Biochemist: What surface does this antibody Fv cover on its target, the bacterial very short patch repair endonuclease? Here are the sequences.

Target: MADVFDRKKRSQIMASIRGSGTSIERSLSRLLRELGIKPRCHQKHLPGSPDFVLYRQKVIIFTNGCFWHGHEKCKRAVLPTTNRTFWEHKVSNNIRRDRRQCRLLRKMGWSVITFWSCKKISVQNFAARLRRVGVKISV

Starting design: VH: EVQLVESGGGLIQPGGSLRLSCAASGLTISNYQMSWVRQAPGKGLEWVSVIHVAGNTSYADSVKGRFTISRDNSKNTLYLQMNSLRAEDTAVYYCARDNQFFDSWGQGTLVTVSS VL: DIQMTQSPSSLSASVGDRVTITCQASQDIDDFLNWYQQKPGKAPKLLIYDADDLQTGVPSRFSGSGSGTDFTFTISSLQPEDIATYYCQQFFGETITFGQGTRLEIK

Structural biologist: A surface rich in arginine and lysine. It includes helical R99, R103, R106 and K107, the strand residues K58, S111 and V112, and a stretch from R129 to G134. All the structures and binding outcomes we discuss are computed, and none is measured. Binder residues carry HC or LC for heavy or light chain, and the rest are the target's. Numbering is sequential along each chain, with no antibody scheme.

Biochemist: With the starting design as the baseline, what does LC F32W/G93Y do?

Structural biologist: The predicted effect is neutral. In CDR-L1, LC W32 keeps the phenylalanine's contact with R129 and also reaches I113. In CDR-L3, LC Y93 only grazes A128 and R132, adding little to the glycine's faint contact with R132. The baseline stays.

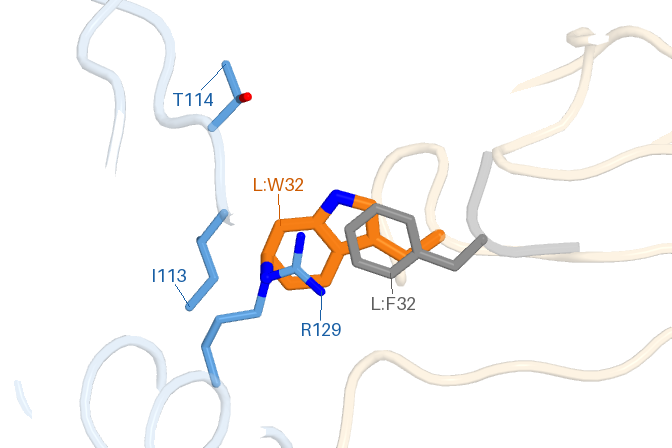
LC F32W near I113, T114 and R129, with the old side chain gray, the new one orange and target residues blue. In every panel, a dashed line is a polar contact in that particular model; a bond that most other predictions lack is treated as absent in the text.

Biochemist: And HC N99P, in CDR-H3?

Structural biologist: It is predicted to diminish binding sharply, with no reliable placement on the target. HC N99 rests against R106 and hydrogen-bonds to it through the backbone. Proline restricts the backbone and lacks an amide hydrogen, so it may distort this loop.

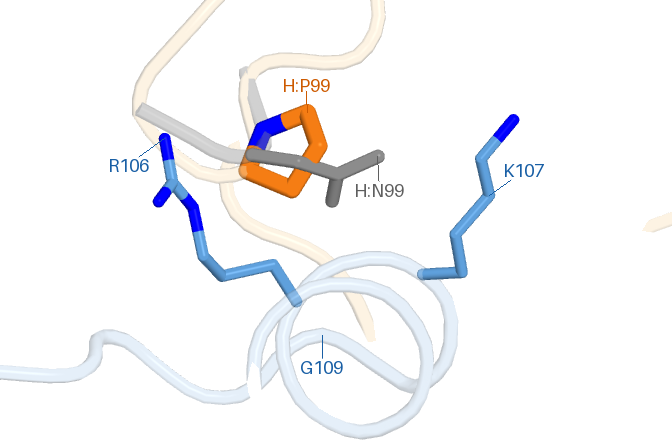
HC N99P laid onto the earlier design's pose, with R106, K107 and G109.

Biochemist: What about HC N31S with LC F91W?

Structural biologist: Predicted binding is essentially unchanged. In CDR-H1, HC S31 keeps the hydrogen bond to K58, which uses the backbone and so need not depend on asparagine. LC F91, in CDR-L3, only skims R132, whereas LC W91 makes a backbone hydrogen bond to it. HC R97 also comes near the like-charged K107, perhaps offsetting that. Neither substitution is kept.

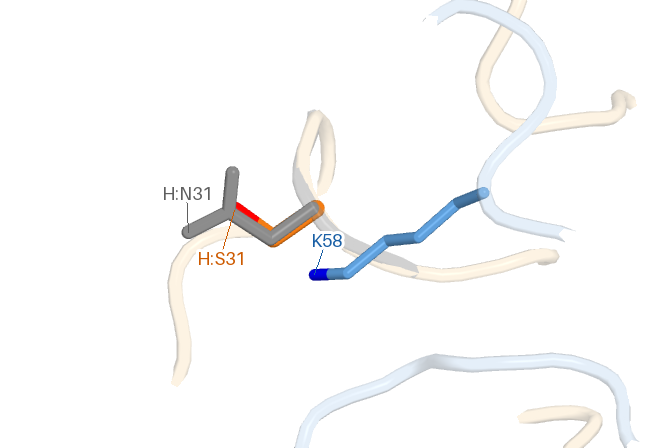
HC N31S beside K58.

Biochemist: How does HC H52Q with LC D53E fare?

Structural biologist: It is a much poorer predicted binder, and its pose is uncertain. HC H52, in CDR-H2, lies against V133 and G134, while LC D53, in CDR-L2, forms a salt bridge with R99. Losing the flat ring or lengthening the acid could spoil the fit, but the pairing hides which matters.

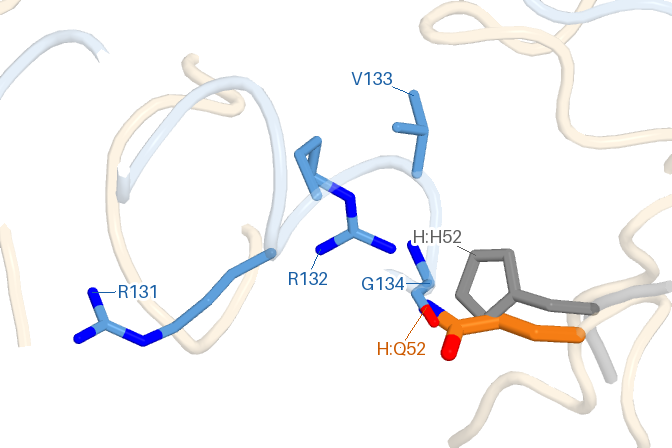
HC H52Q with R131, R132, V133 and G134.

Biochemist: And LC G93T alone?

Structural biologist: The predicted effect is negative. Like glycine, threonine scarcely meets R132. Elsewhere, HC Q100 gains contact with V133 but stops packing against R106, and the hydrogen bonds from HC N31 to K58 and HC Q33 to S111 disappear. Since tyrosine was tolerated here in a pair, branching near the backbone seems a likelier cause than size.

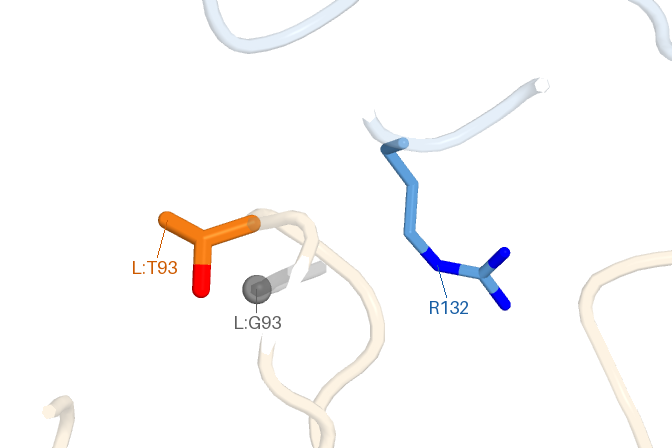
LC G93T next to R132.

Biochemist: What happens with HC R97Q/Q100Y, both in CDR-H3?

Structural biologist: That variant is expected to be a far weaker binder, without a dependable pose. HC R97 has no stable target contact, though it might support the loop. HC Q100 nestles against R106, S111 and V112 and hydrogen-bonds to the V112 backbone. A rigid ring may not suit that spot, but either substitution could be responsible.

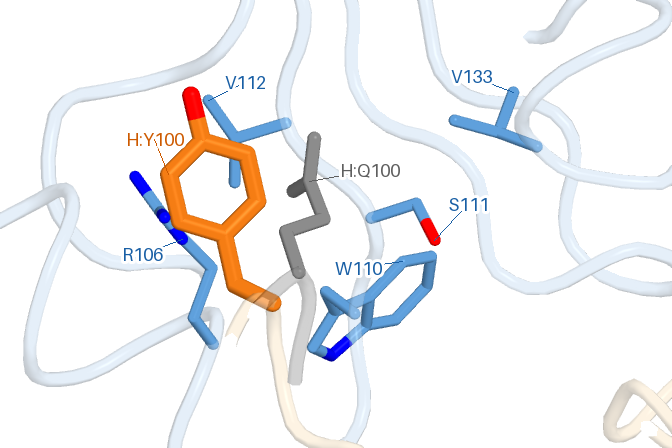
HC Q100Y laid onto the earlier design's pose, with R106, W110, S111, V112 and V133.

Biochemist: How about HC Q33E with LC D50W?

Structural biologist: Together they are predicted to diminish binding greatly, and no convincing complex emerges. In the baseline, HC Q33 in CDR-H1 hydrogen-bonds to S111, and LC D50 in CDR-L2 forms a salt bridge with R106. Glutamate loses the amide's donor group and tryptophan cannot pair with a charge, so both are plausible causes.

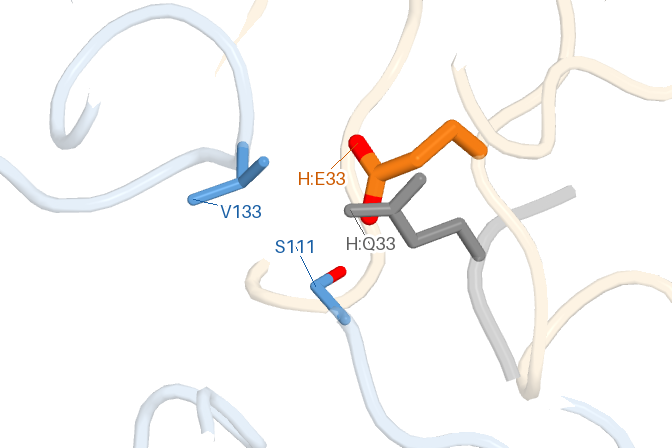
HC Q33E with S111 and V133.

Biochemist: What comes of HC Y32F with LC F32K?

Structural biologist: The pair is predicted to boost binding and becomes the baseline. HC Y32, in CDR-H1, hydrogen-bonds to the K107 backbone and lies against M108 and G109. Phenylalanine gives up that bond and packs against K107 as well, which may suit this largely nonpolar patch. LC K32 replaces a ring resting on R129 with a like charge nearby, which hardly explains a gain. Neither substitution can be credited separately.

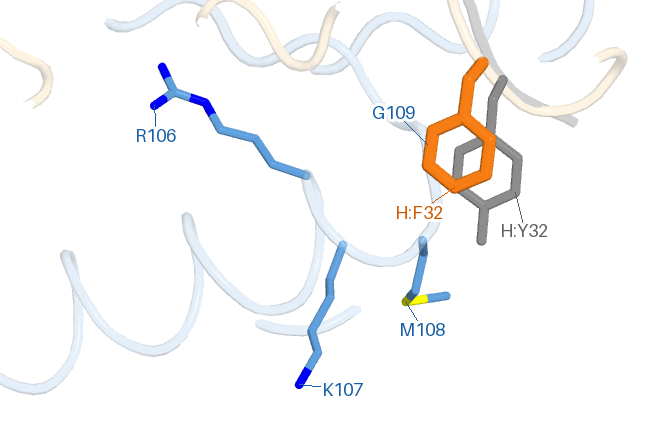
HC Y32F with R106, K107, M108 and G109.

Biochemist: On that baseline, what does HC Q100F do?

Structural biologist: The predicted effect is strongly negative. Phenylalanine still touches R106 and S111, but loses contact with V112 and the glutamine's hydrogen bonds to R106 and the V112 backbone. HC F32 also slips off K107, and a new salt bridge from LC D53 to R103 does not compensate. Together with the tyrosine variant, this suggests the site needs a slender polar side chain.

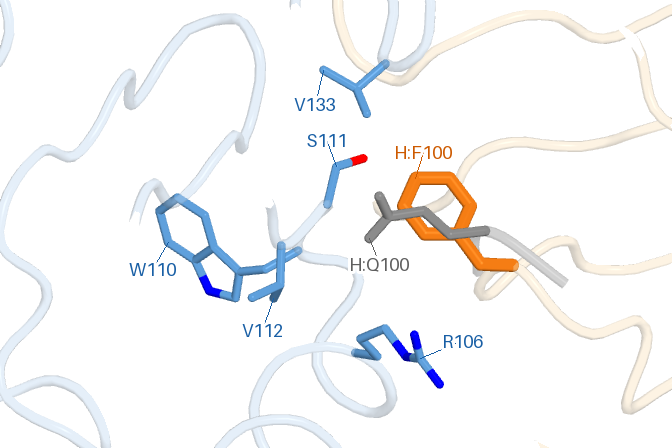
HC Q100F with R106, W110, S111, V112 and V133.

Biochemist: And LC F92Q, in CDR-L3?

Structural biologist: It is neither a better nor a poorer predicted binder. Glutamine lies against R129 as the ring does and adds a hydrogen bond to it. However, HC F32 loses K107 and LC E94 loses a backbone hydrogen bond to R132, so the changes may cancel.

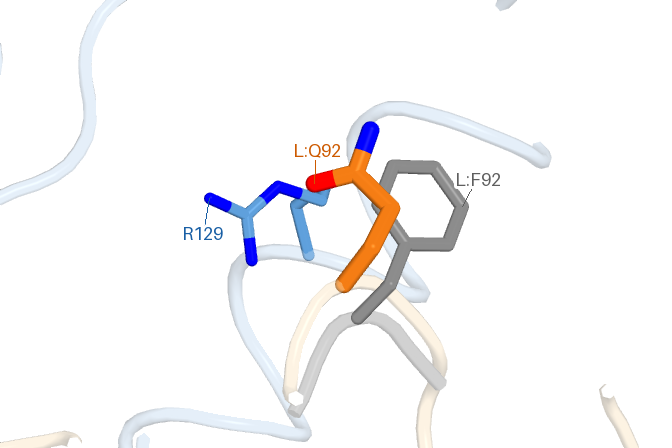
LC F92Q beside R129.

Biochemist: What about HC I29F/Q33K, in CDR-H1?

Structural biologist: Binding is expected to stay about level, so the baseline stands. Neither residue at HC 29 holds a lasting target contact. HC K33 preserves the hydrogen bond to S111, plausibly because lysine, like glutamine, is a donor. HC N31 trades its bond to K58 for packing, and LC F92 gains contact with R132.

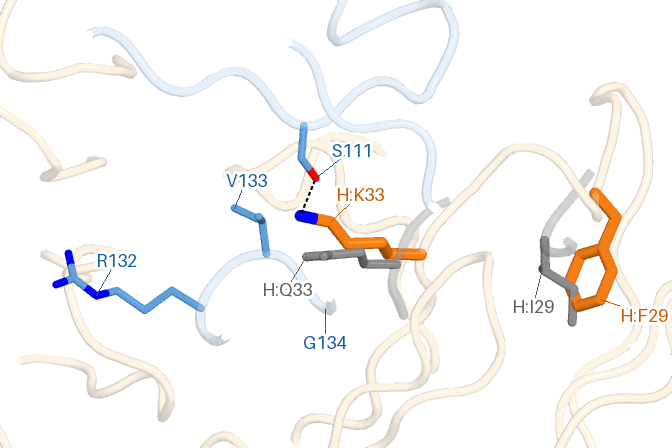
HC I29F/Q33K with S111, R132, V133 and G134.

Biochemist: How does the step to HC F32W turn out?

Structural biologist: The predicted effect is negligible. The larger ring keeps G109 but leaves K107 and M108. HC Q33 and HC Q100 gain contact with V133, while HC N31 loses its bond to K58. The interface seems to adjust without benefit, and phenylalanine stays.

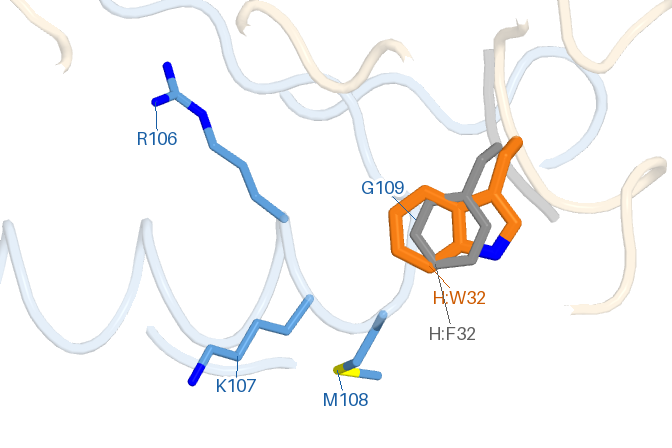
HC F32W with R106, K107, M108 and G109.

Biochemist: And LC F91G?

Structural biologist: This is a better predicted binder, and it becomes the baseline. The ring only brushes R106 and R132, and glycine brushes just R132. HC Q33 and HC Q100 now pack against V133, and LC K32 against R129, although the hydrogen bonds from HC N31 to K58, HC Q33 to S111 and HC Q100 to R106 are lost. Removing the ring may let the loops settle differently. The V133 contacts cannot be the whole explanation, since they also appear with HC F32W.

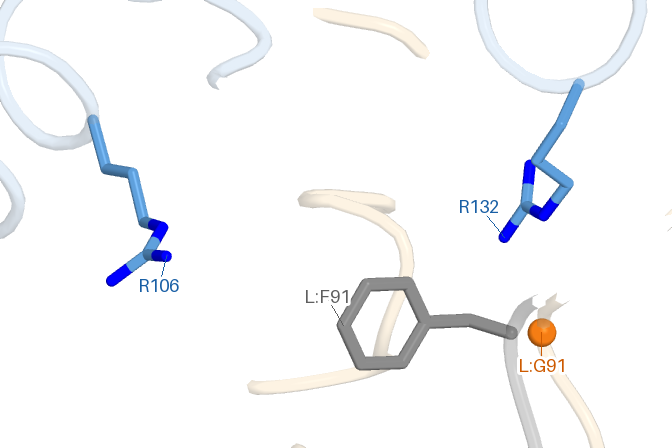
LC F91G with R106 and R132.

Biochemist: From there, what does LC F92Y do?

Structural biologist: It is expected to be an equally strong binder, near enough. LC F92 now lies against N125, A128 and R129, while tyrosine keeps only R129, suggesting the other contacts contribute little. It is not carried forward.

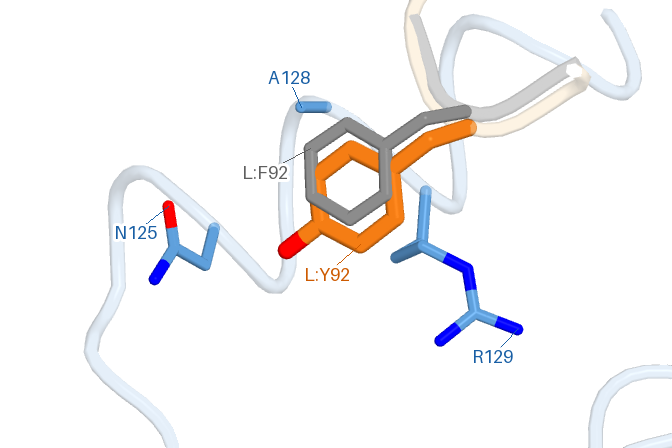
LC F92Y with N125, A128 and R129.

Biochemist: What about HC N31I/F101W?

Structural biologist: Predicted binding hardly moves. Either residue at HC 31 only skirts K58, M108 and G109. In CDR-H3, HC W101 rests on R106 as phenylalanine does, and both rings offer a flat face suited to arginine. HC F32 loses K107, and the baseline remains.

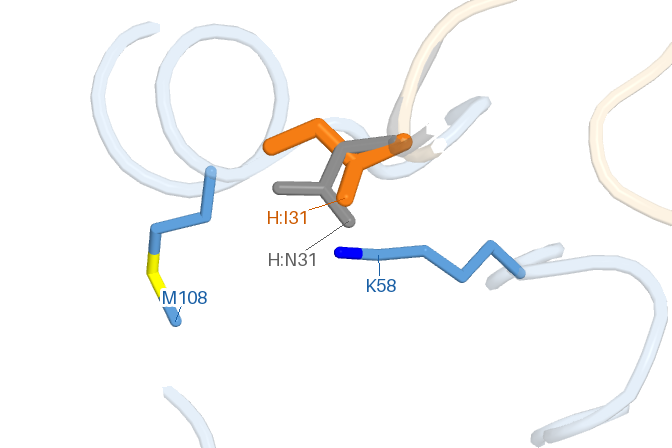
HC N31I with K58 and M108.

Biochemist: And LC F92L/G93L?

Structural biologist: The predicted effect is again neutral. LC L92 turns the ring's packing on N125, A128 and R129 into glancing contact, and LC L93 stays as marginal as glycine. R132 gains a backbone hydrogen bond from LC G91 and contact with LC E94, but HC N56 no longer packs on G134, nor LC K32 on R129. These shifts may balance.

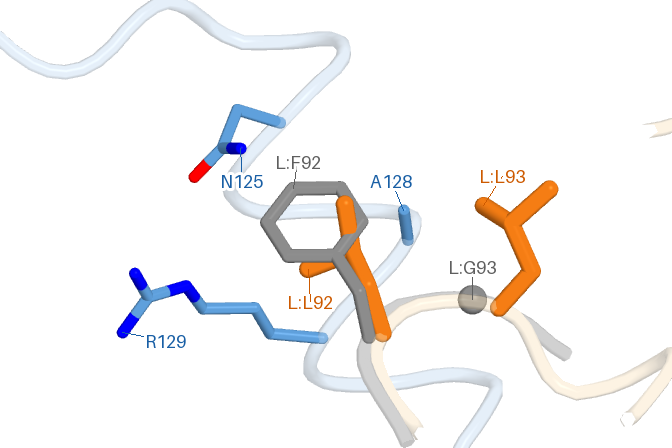
LC F92L/G93L with N125, A128 and R129.

Biochemist: Which design comes out best overall?

Structural biologist: The one carrying HC Y32F and LC F32K/F91G. It is expected to be a far stronger binder than the starting design, and its interface is modelled with confidence.

Final design: VH: EVQLVESGGGLIQPGGSLRLSCAASGLTISNFQMSWVRQAPGKGLEWVSVIHVAGNTSYADSVKGRFTISRDNSKNTLYLQMNSLRAEDTAVYYCARDNQFFDSWGQGTLVTVSS VL: DIQMTQSPSSLSASVGDRVTITCQASQDIDDKLNWYQQKPGKAPKLLIYDADDLQTGVPSRFSGSGSGTDFTFTISSLQPEDIATYYCQQGFGETITFGQGTRLEIK

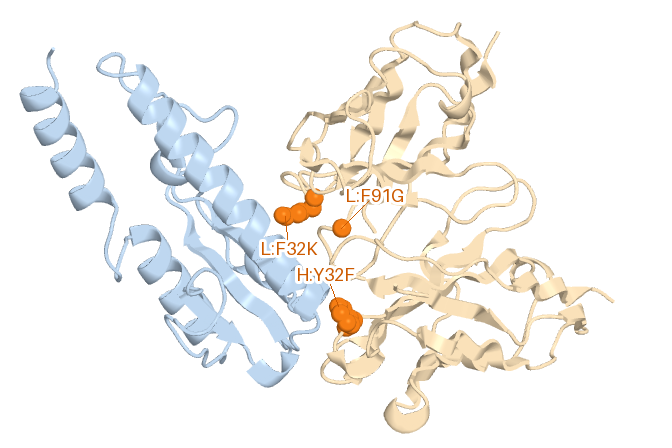
The whole final complex, with the target pale blue, the binder pale orange and side chains that differ from the start as orange spheres.

Biochemist: So what does this target want from a binder?

Structural biologist: The predictions favor glutamine at HC 100, hydrogen-bonding to the V112 backbone and packing against V133. Around it, they favor aromatic rings at HC 32, over K107 to G109, and at HC 101, against R106. HC H52 and HC N56 hold the G134 backbone, while HC V53 and HC A54 cover R56 to K58. Acids meet the arginines, with HC D98 on R132 and LC D53 on R99, though neither is tested alone.

In the light chain, the predictions favor glycine at LC 91, and lysine at LC 32 in combination with HC F32. LC 92 and HC 31 accept varied side chains, and extra bulk at these edges brings no predicted gain.

They disfavor a ring at HC 100, proline at HC 99 and threonine at LC 93. HC H52Q with LC D53E, and HC Q33E with LC D50W, are also best avoided as pairs, since both greatly diminish predicted binding.